Mutations in a nanobody modelled against the antibiotic biosynthesis monooxygenase of Paenibacillus terrigena

Target sequence: MIVVTNTIQIRKGHGESIAERFQNPKGVHHMPGFISMELWLTQNLEECDEIKVNTTWENREAFDGWVKSDSFKQSHGDRNKAQAERSENTADGSEEGPIILGNKISMHTVLFTVDAEPVKA

Starting nanobody, numbered sequentially rather than by an antibody scheme: QVQLVESGGGSVQAGGSLRLSCAASGVVSRIKEMGWFRQAPGKQREFVAAIGVRDGVTYYADSVKGRFTITRDNAKNTMYLQMDSLKPEDTAVYYCNALVRDSKYRLRQYWGQGTQVTVSS

A model of the two together, with the target as the first chain:
Amino acid sequence: MIVVTNTIQIRKGHGESIAERFQNPKGVHHMPGFISMELWLTQNLEECDEIKVNTTWENREAFDGWVKSDSFKQSHGDRNKAQAERSENTADGSEEGPIILGNKISMHTVLFTVDAEPVKA
Amino acid sequence: QVQLVESGGGSVQAGGSLRLSCAASGVVSRIKEMGWFRQAPGKQREFVAAIGVRDGVTYYADSVKGRFTITRDNAKNTMYLQMDSLKPEDTAVYYCNALVRDSKYRLRQYWGQGTQVTVSS
């Protein structure tokens, strides 16, 4: 079981707005071997905002299958659109420049998990 | 909390057509996407088609493109799968799926009980 983390650095004040674009998965949840997705908004930053897009997969082959899929290409289009957006609001003295500042991908092997007591249906 | 009820399954000869329906009830205002998956005996469950509730954007597996059409009646909270040019390889249990925002923090997939589609040579 693996977790793939996409850490996206965002111009300060824009993190929640960008996060809304990721709230509906665009086909990753259709993929064989997909387990879960979580979107995290990083707290206590001073210089920028940050979100982390975490996907959990049965194995590396399942993740690689998604990267090659049409679902990935469609998700890539939305990310490119968000990355091309610029800060244009000058009414309150806001800064100019790209809203998406960069991203970094990291991969993690899940060594073990301890679950809370199961919730009965 | 969302309940899904499939209908329209059955037996048909190759080249024939069937139309599946999936009626959603419960907290339907929180549904983000509806779709179909299928599982043949001894195989992994696979994605067939999906439709976004808000944007109406459709997604299809390559194996069904040009033969299957997904639509949704927003007023009835009902999704349809028109299956044309059916092949024996389309024989499976078809599951309705809904992606639902259960809370501020959670998207969950809900599943129907499935409907059998059998395509004879």

Every structure and outcome below came from computational prediction, and nothing was measured in a laboratory.

1. The first round made Y105W and R106K in the binder's CDR3, where neither original residue held a steady contact. Predicted affinity rose, and the variant became the running best. W105 lay against A19, E20 and Q23 of a target helix, and binder K104 gained a salt bridge to E20, while K106 stayed free. The broad indole plausibly covered the helix better, although the mutations were not tested separately.

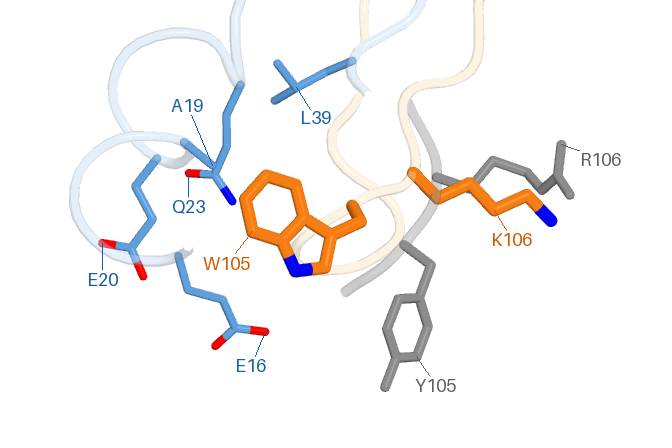
Y105W and R106K near target A19, E20 and Q23, with old side chains gray, new ones orange and target residues blue. These views use one predicted model apiece and draw its polar contacts as dashes; the discussion ignores those that don't recur across predictions.

2. Q109M replaced a CDR3 glutamine that had no stable contact in the running best. Predicted affinity held level, and the mutation was not kept. M109 reached target H29, but binder Y59 left target K26 and G27, so gains and losses may have cancelled.

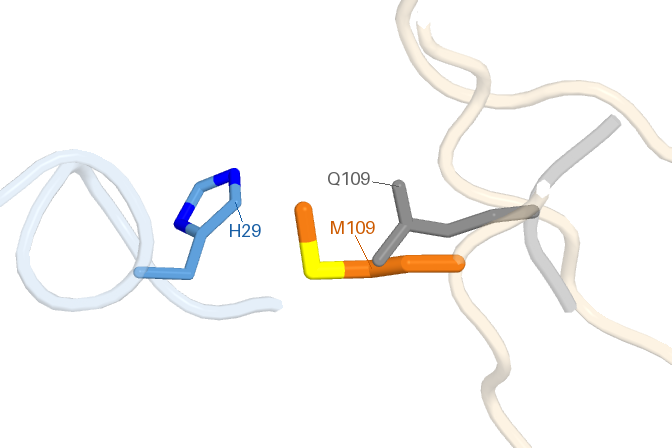
Q109M beside target H29.

3. L107Q altered a CDR3 leucine that rested on target P25. Predicted affinity fell. The glutamine hydrogen-bonded to the backbone of target Q23, while binder R101 lost its own bond to that backbone. Giving up nonpolar contact with the proline ring for a polar bond was apparently a poor trade.

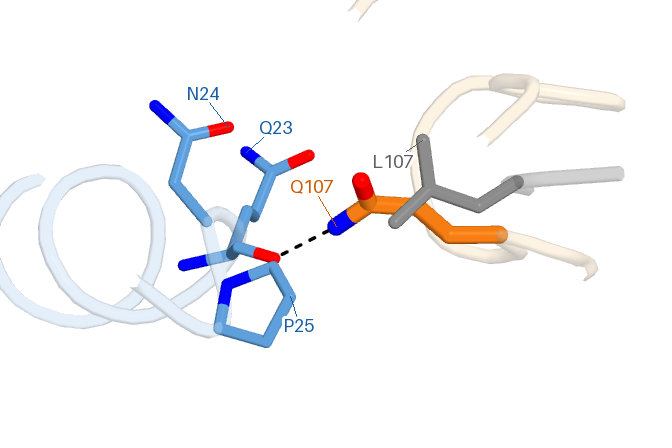
L107Q with target Q23, N24 and P25.

4. K32A in CDR1 was paired with K104P in CDR3. K32 only grazed target N24, whereas K104 formed the salt bridge to target E20 and a backbone hydrogen bond to Q23. There was no clear change in predicted affinity, and the running best stood. P104 made no lasting contact, so the salt bridge seemed dispensable, though new packing against target H29 and H30 may have compensated.

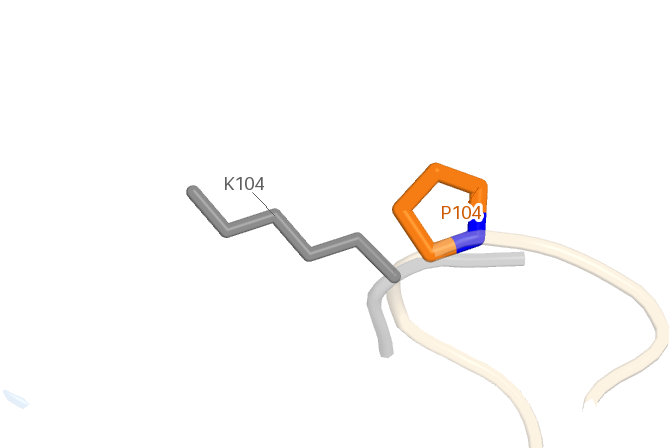
K104P, with no target residue near enough to draw.

5. This round combined V57T, at a CDR2 position just brushing target Q74, with L107T, at the leucine on target P25. The result was a fall in predicted affinity. T57 had no steady partner, and T107 left P25 and scarcely reached Q23. As in round 3, a polar residue at 107 probably cost useful packing, but V57T may have contributed.

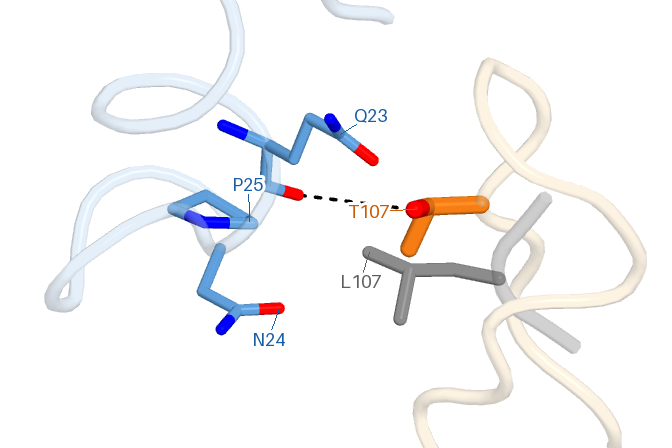
L107T with target Q23, N24 and P25.

6. R101F removed a CDR3 arginine hydrogen-bonded to target Q23 and N24, and Q109M again replaced the unengaged glutamine. Predicted affinity rose, and both mutations entered the running best. The pose shifted, leaving F101 only lightly touching target Q23 and M109 packed against H29 and F34. Binder W105, L107 and M109 now made backbone hydrogen bonds to target L39, M37 and I35, respectively, the pattern of a strand pairing with a sheet edge. Since Q109M alone had been neutral, losing the arginine may have allowed the new arrangement, with or without help from the methionine.

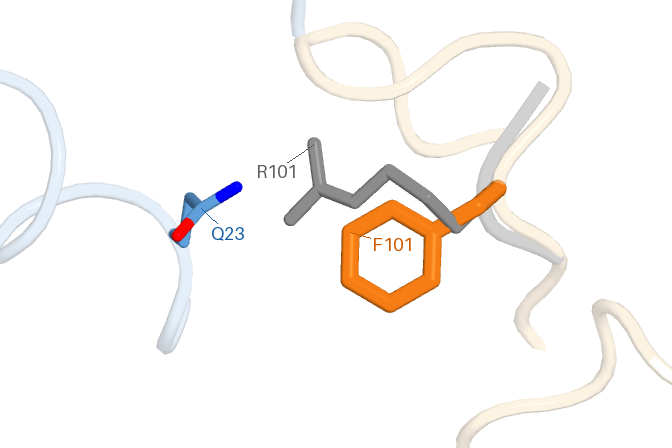
R101F beside target Q23.

7. E33V changed a CDR1 glutamate hydrogen-bonded to target H29 and H30, while W105M changed the tryptophan covering target A19, E20, Q23 and L39. Predicted affinity fell steeply. No reliable pose emerged. Valine cannot hydrogen-bond through its side chain and methionine lacks the indole's flat face, so either could have been responsible.

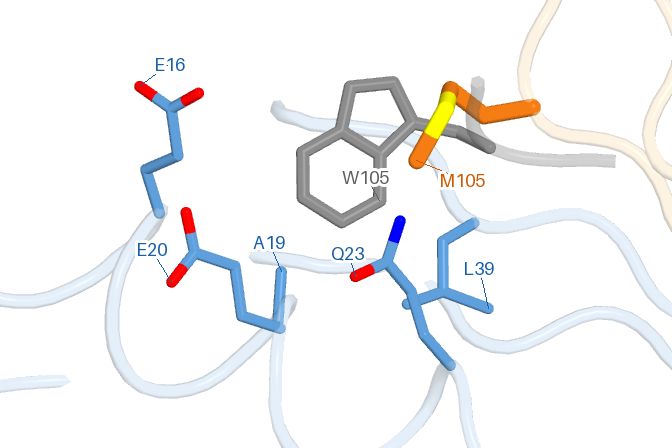
W105M laid onto the earlier pose, near target A19, E20, Q23 and L39.

8. L99Y and L107D replaced CDR3 leucines that contacted target H29 and P25, respectively. A large fall in predicted affinity followed. Y99 spread over target P25, H29 and F34, while D107 kept the backbone bond to M37 but lost P25. A carboxylate on this nonpolar patch would be costly to desolvate, though crowding by the tyrosine could not be excluded.

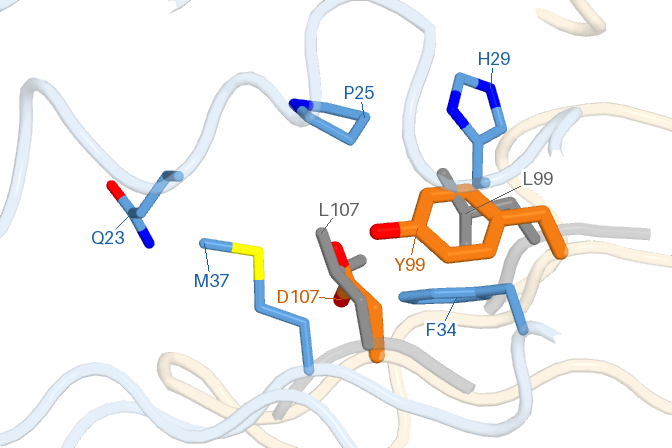
L99Y and L107D among target Q23, P25, H29, F34 and M37.

9. W105R was tried with M109F, altering the binder residue on the target helix and the one on target H29 and F34. Predicted affinity fell sharply. In a shifted pose, R105 had no stable contact, F109 retained only H29, and the backbone bonds to target I35, M37 and L39 disappeared. The strand pairing probably depended on well-fitting side chains at one or both ends.

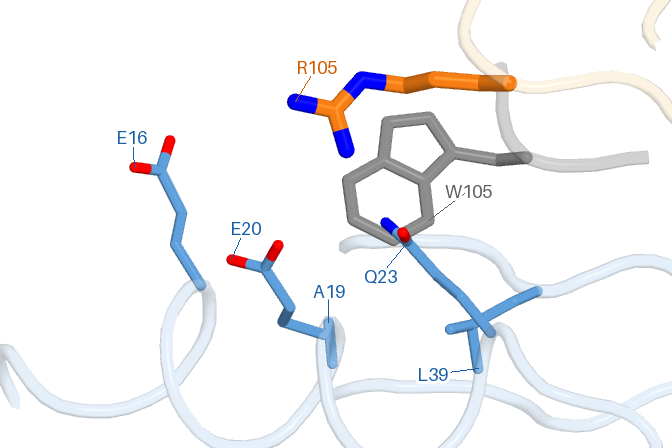
W105R near target A19, E20, Q23 and L39.

10. L99V and K106S shortened CDR3 side chains that lay against target H29 and E38, respectively. The pair lowered predicted affinity greatly. Without a trustworthy pose, the cause remained uncertain: valine may have fallen short of the histidine, or serine may have lacked the reach and charge that suited the glutamate.

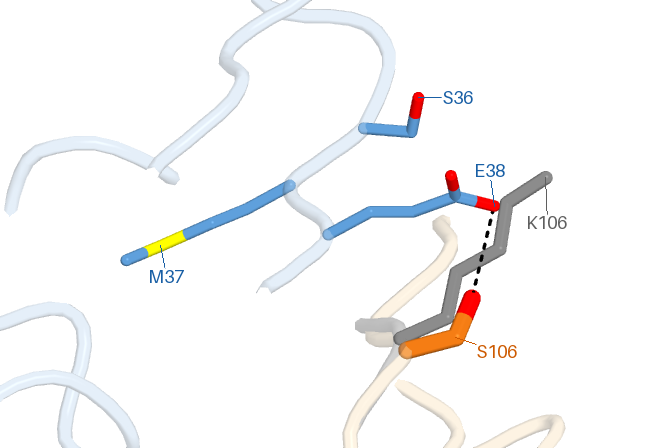
K106S with target S36, M37 and E38.

11. E33Q neutralized the binder glutamate bonded to target H29 and H30, and F101L replaced the ring lightly touching target Q23. Predicted affinity dropped a long way. Yet Q33 kept its bonds to both histidines and added one to the backbone of target K26, and L101 packed against Q23. These local contacts did not explain the fall, although binder W105 did lose its hold on target L39.

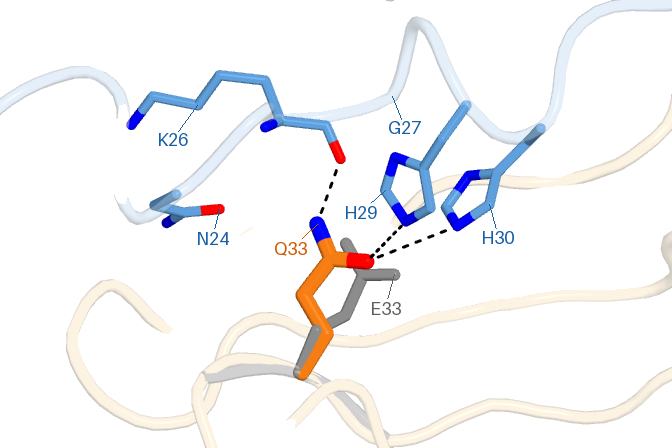
E33Q with target K26, H29 and H30.

12. D102V replaced a CDR3 aspartate that had no steady contact with the target. Predicted affinity rose, making this the running best. V102 also stayed clear of the target, but binder K32 gained a hydrogen bond to target N24, and binder F101 settled against Q23. The effect was presumably indirect, through loop shape or the removal of a negative charge near an acidic target.

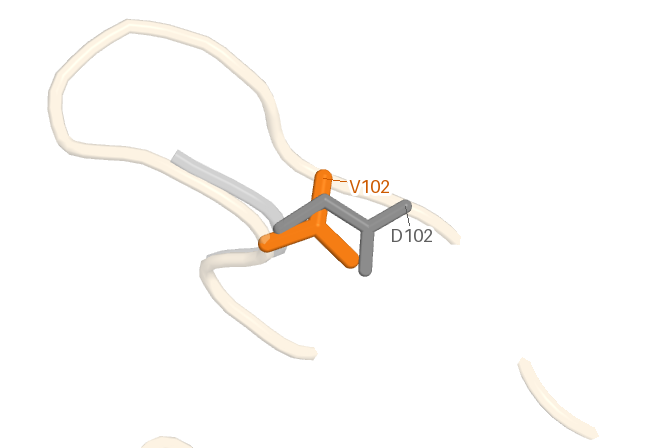
D102V, with no target residue near enough to draw.

13. K106R and M109Q restored the starting residues where the binder touched target E38 and the H29 and F34 patch, respectively. Predicted affinity fell heavily. R106 lost E38, and Q109 merely skimmed the patch and no longer bonded to the backbone of target I35. Methionine may have mattered more in this pose than in round 2, or positive charge alone may not have sufficed at 106.

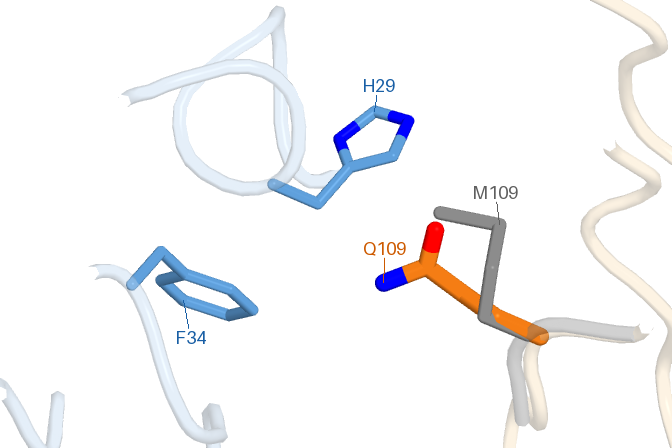
M109Q beside target H29 and F34.

14. Y59L changed a CDR2 tyrosine resting on target H30, and K106E reversed the charge next to target E38. The fall in predicted affinity was large. L59 hardly reached H30, and E106 made no stable contact. Repulsion between the glutamates was a plausible cause, as was the loss of ring packing on the histidine.

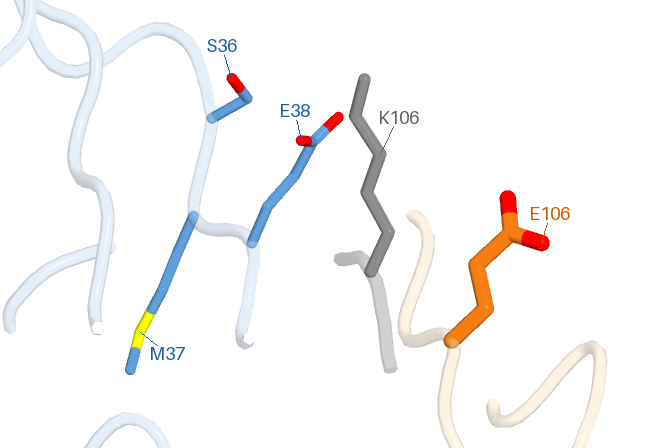
K106E with target S36, M37 and E38.

15. Y59H and L107M altered the binder residues on target H30 and P25, respectively. Predicted affinity was essentially unchanged, so the running best remained. H59 still contacted H30, while M107 kept P25 and the backbone bond to M37 and added packing against target Q23 and M37. Preserving a ring at 59 and a nonpolar chain at 107 was apparently enough.

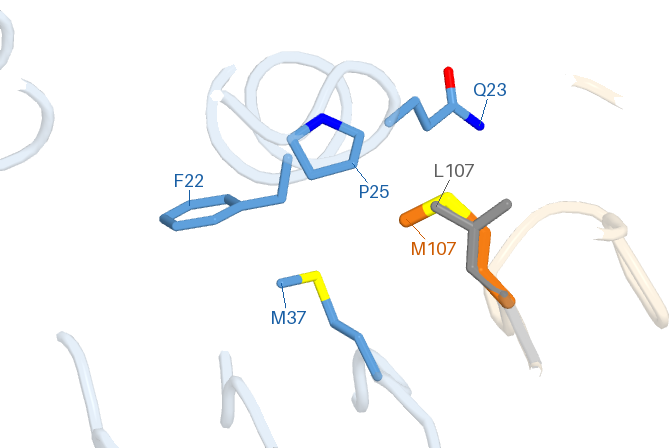
L107M among target F22, Q23, P25 and M37.

16. M109F alone replaced the binder methionine that lay on target H29 and F34 and bonded to the backbone of I35. Predicted affinity plunged. No dependable pose was found, suggesting that the rigid ring could not fit where a flexible chain had. This mutation could therefore have accounted for round 9 without W105R.

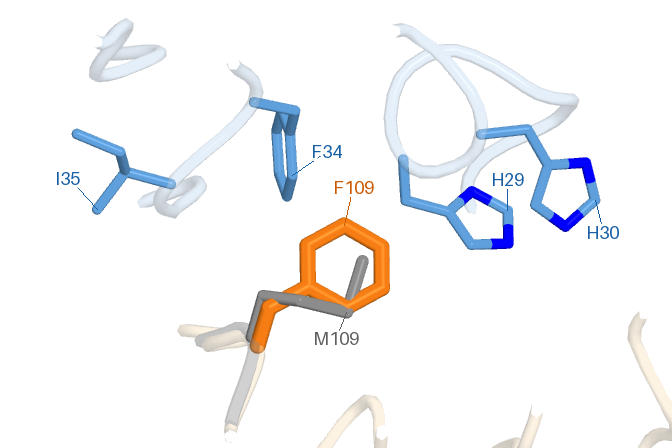
M109F laid onto the earlier pose, near target H29, H30, F34 and I35.

The best design overall came from round 12 and carried R101F, D102V, Y105W, R106K and Q109M. Its interface was modelled with confidence, and its predicted affinity was far above that of the starting nanobody.

Final sequence: QVQLVESGGGSVQAGGSLRLSCAASGVVSRIKEMGWFRQAPGKQREFVAAIGVRDGVTYYADSVKGRFTITRDNAKNTMYLQMDSLKPEDTAVYYCNALVFVSKWKLRMYWGQGTQVTVSS

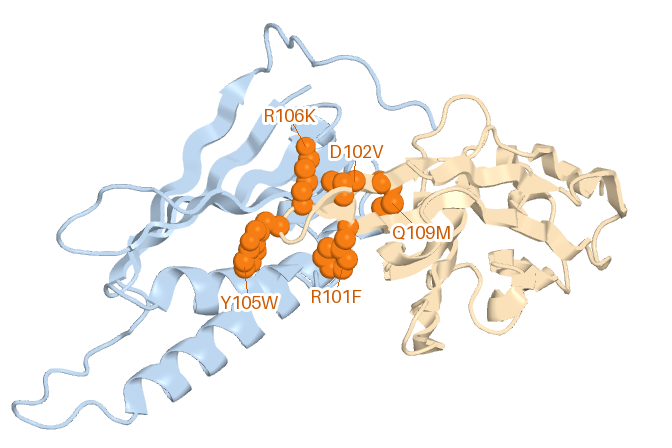
The final complex, with the target pale blue, the binder pale orange and the side chains that differ from the start as orange spheres.

The predictions favored a CDR3 that paired its backbone with target I35, M37 and L39 and placed nonpolar side chains alongside. These were tryptophan at 105 against target A19, E20, Q23 and L39, leucine or methionine at 107 on P25, and methionine at 109 on H29 and F34. They also favored binder K106 beside target E38, F101 against Q23, and valine over aspartate at 102. The target's histidines formed a second anchor, with binder E33 hydrogen-bonding to both, L99 resting on H29, and F37, F47, A50 and a ring at 59 surrounding H30.

The clearest changes to avoid were phenylalanine at binder position 109 and glutamine at 107. Other polar residues at 107, and replacements of binder E33, L99, W105 or K106, also accompanied falls in predicted affinity, but only in paired mutations, so their individual costs remained uncertain.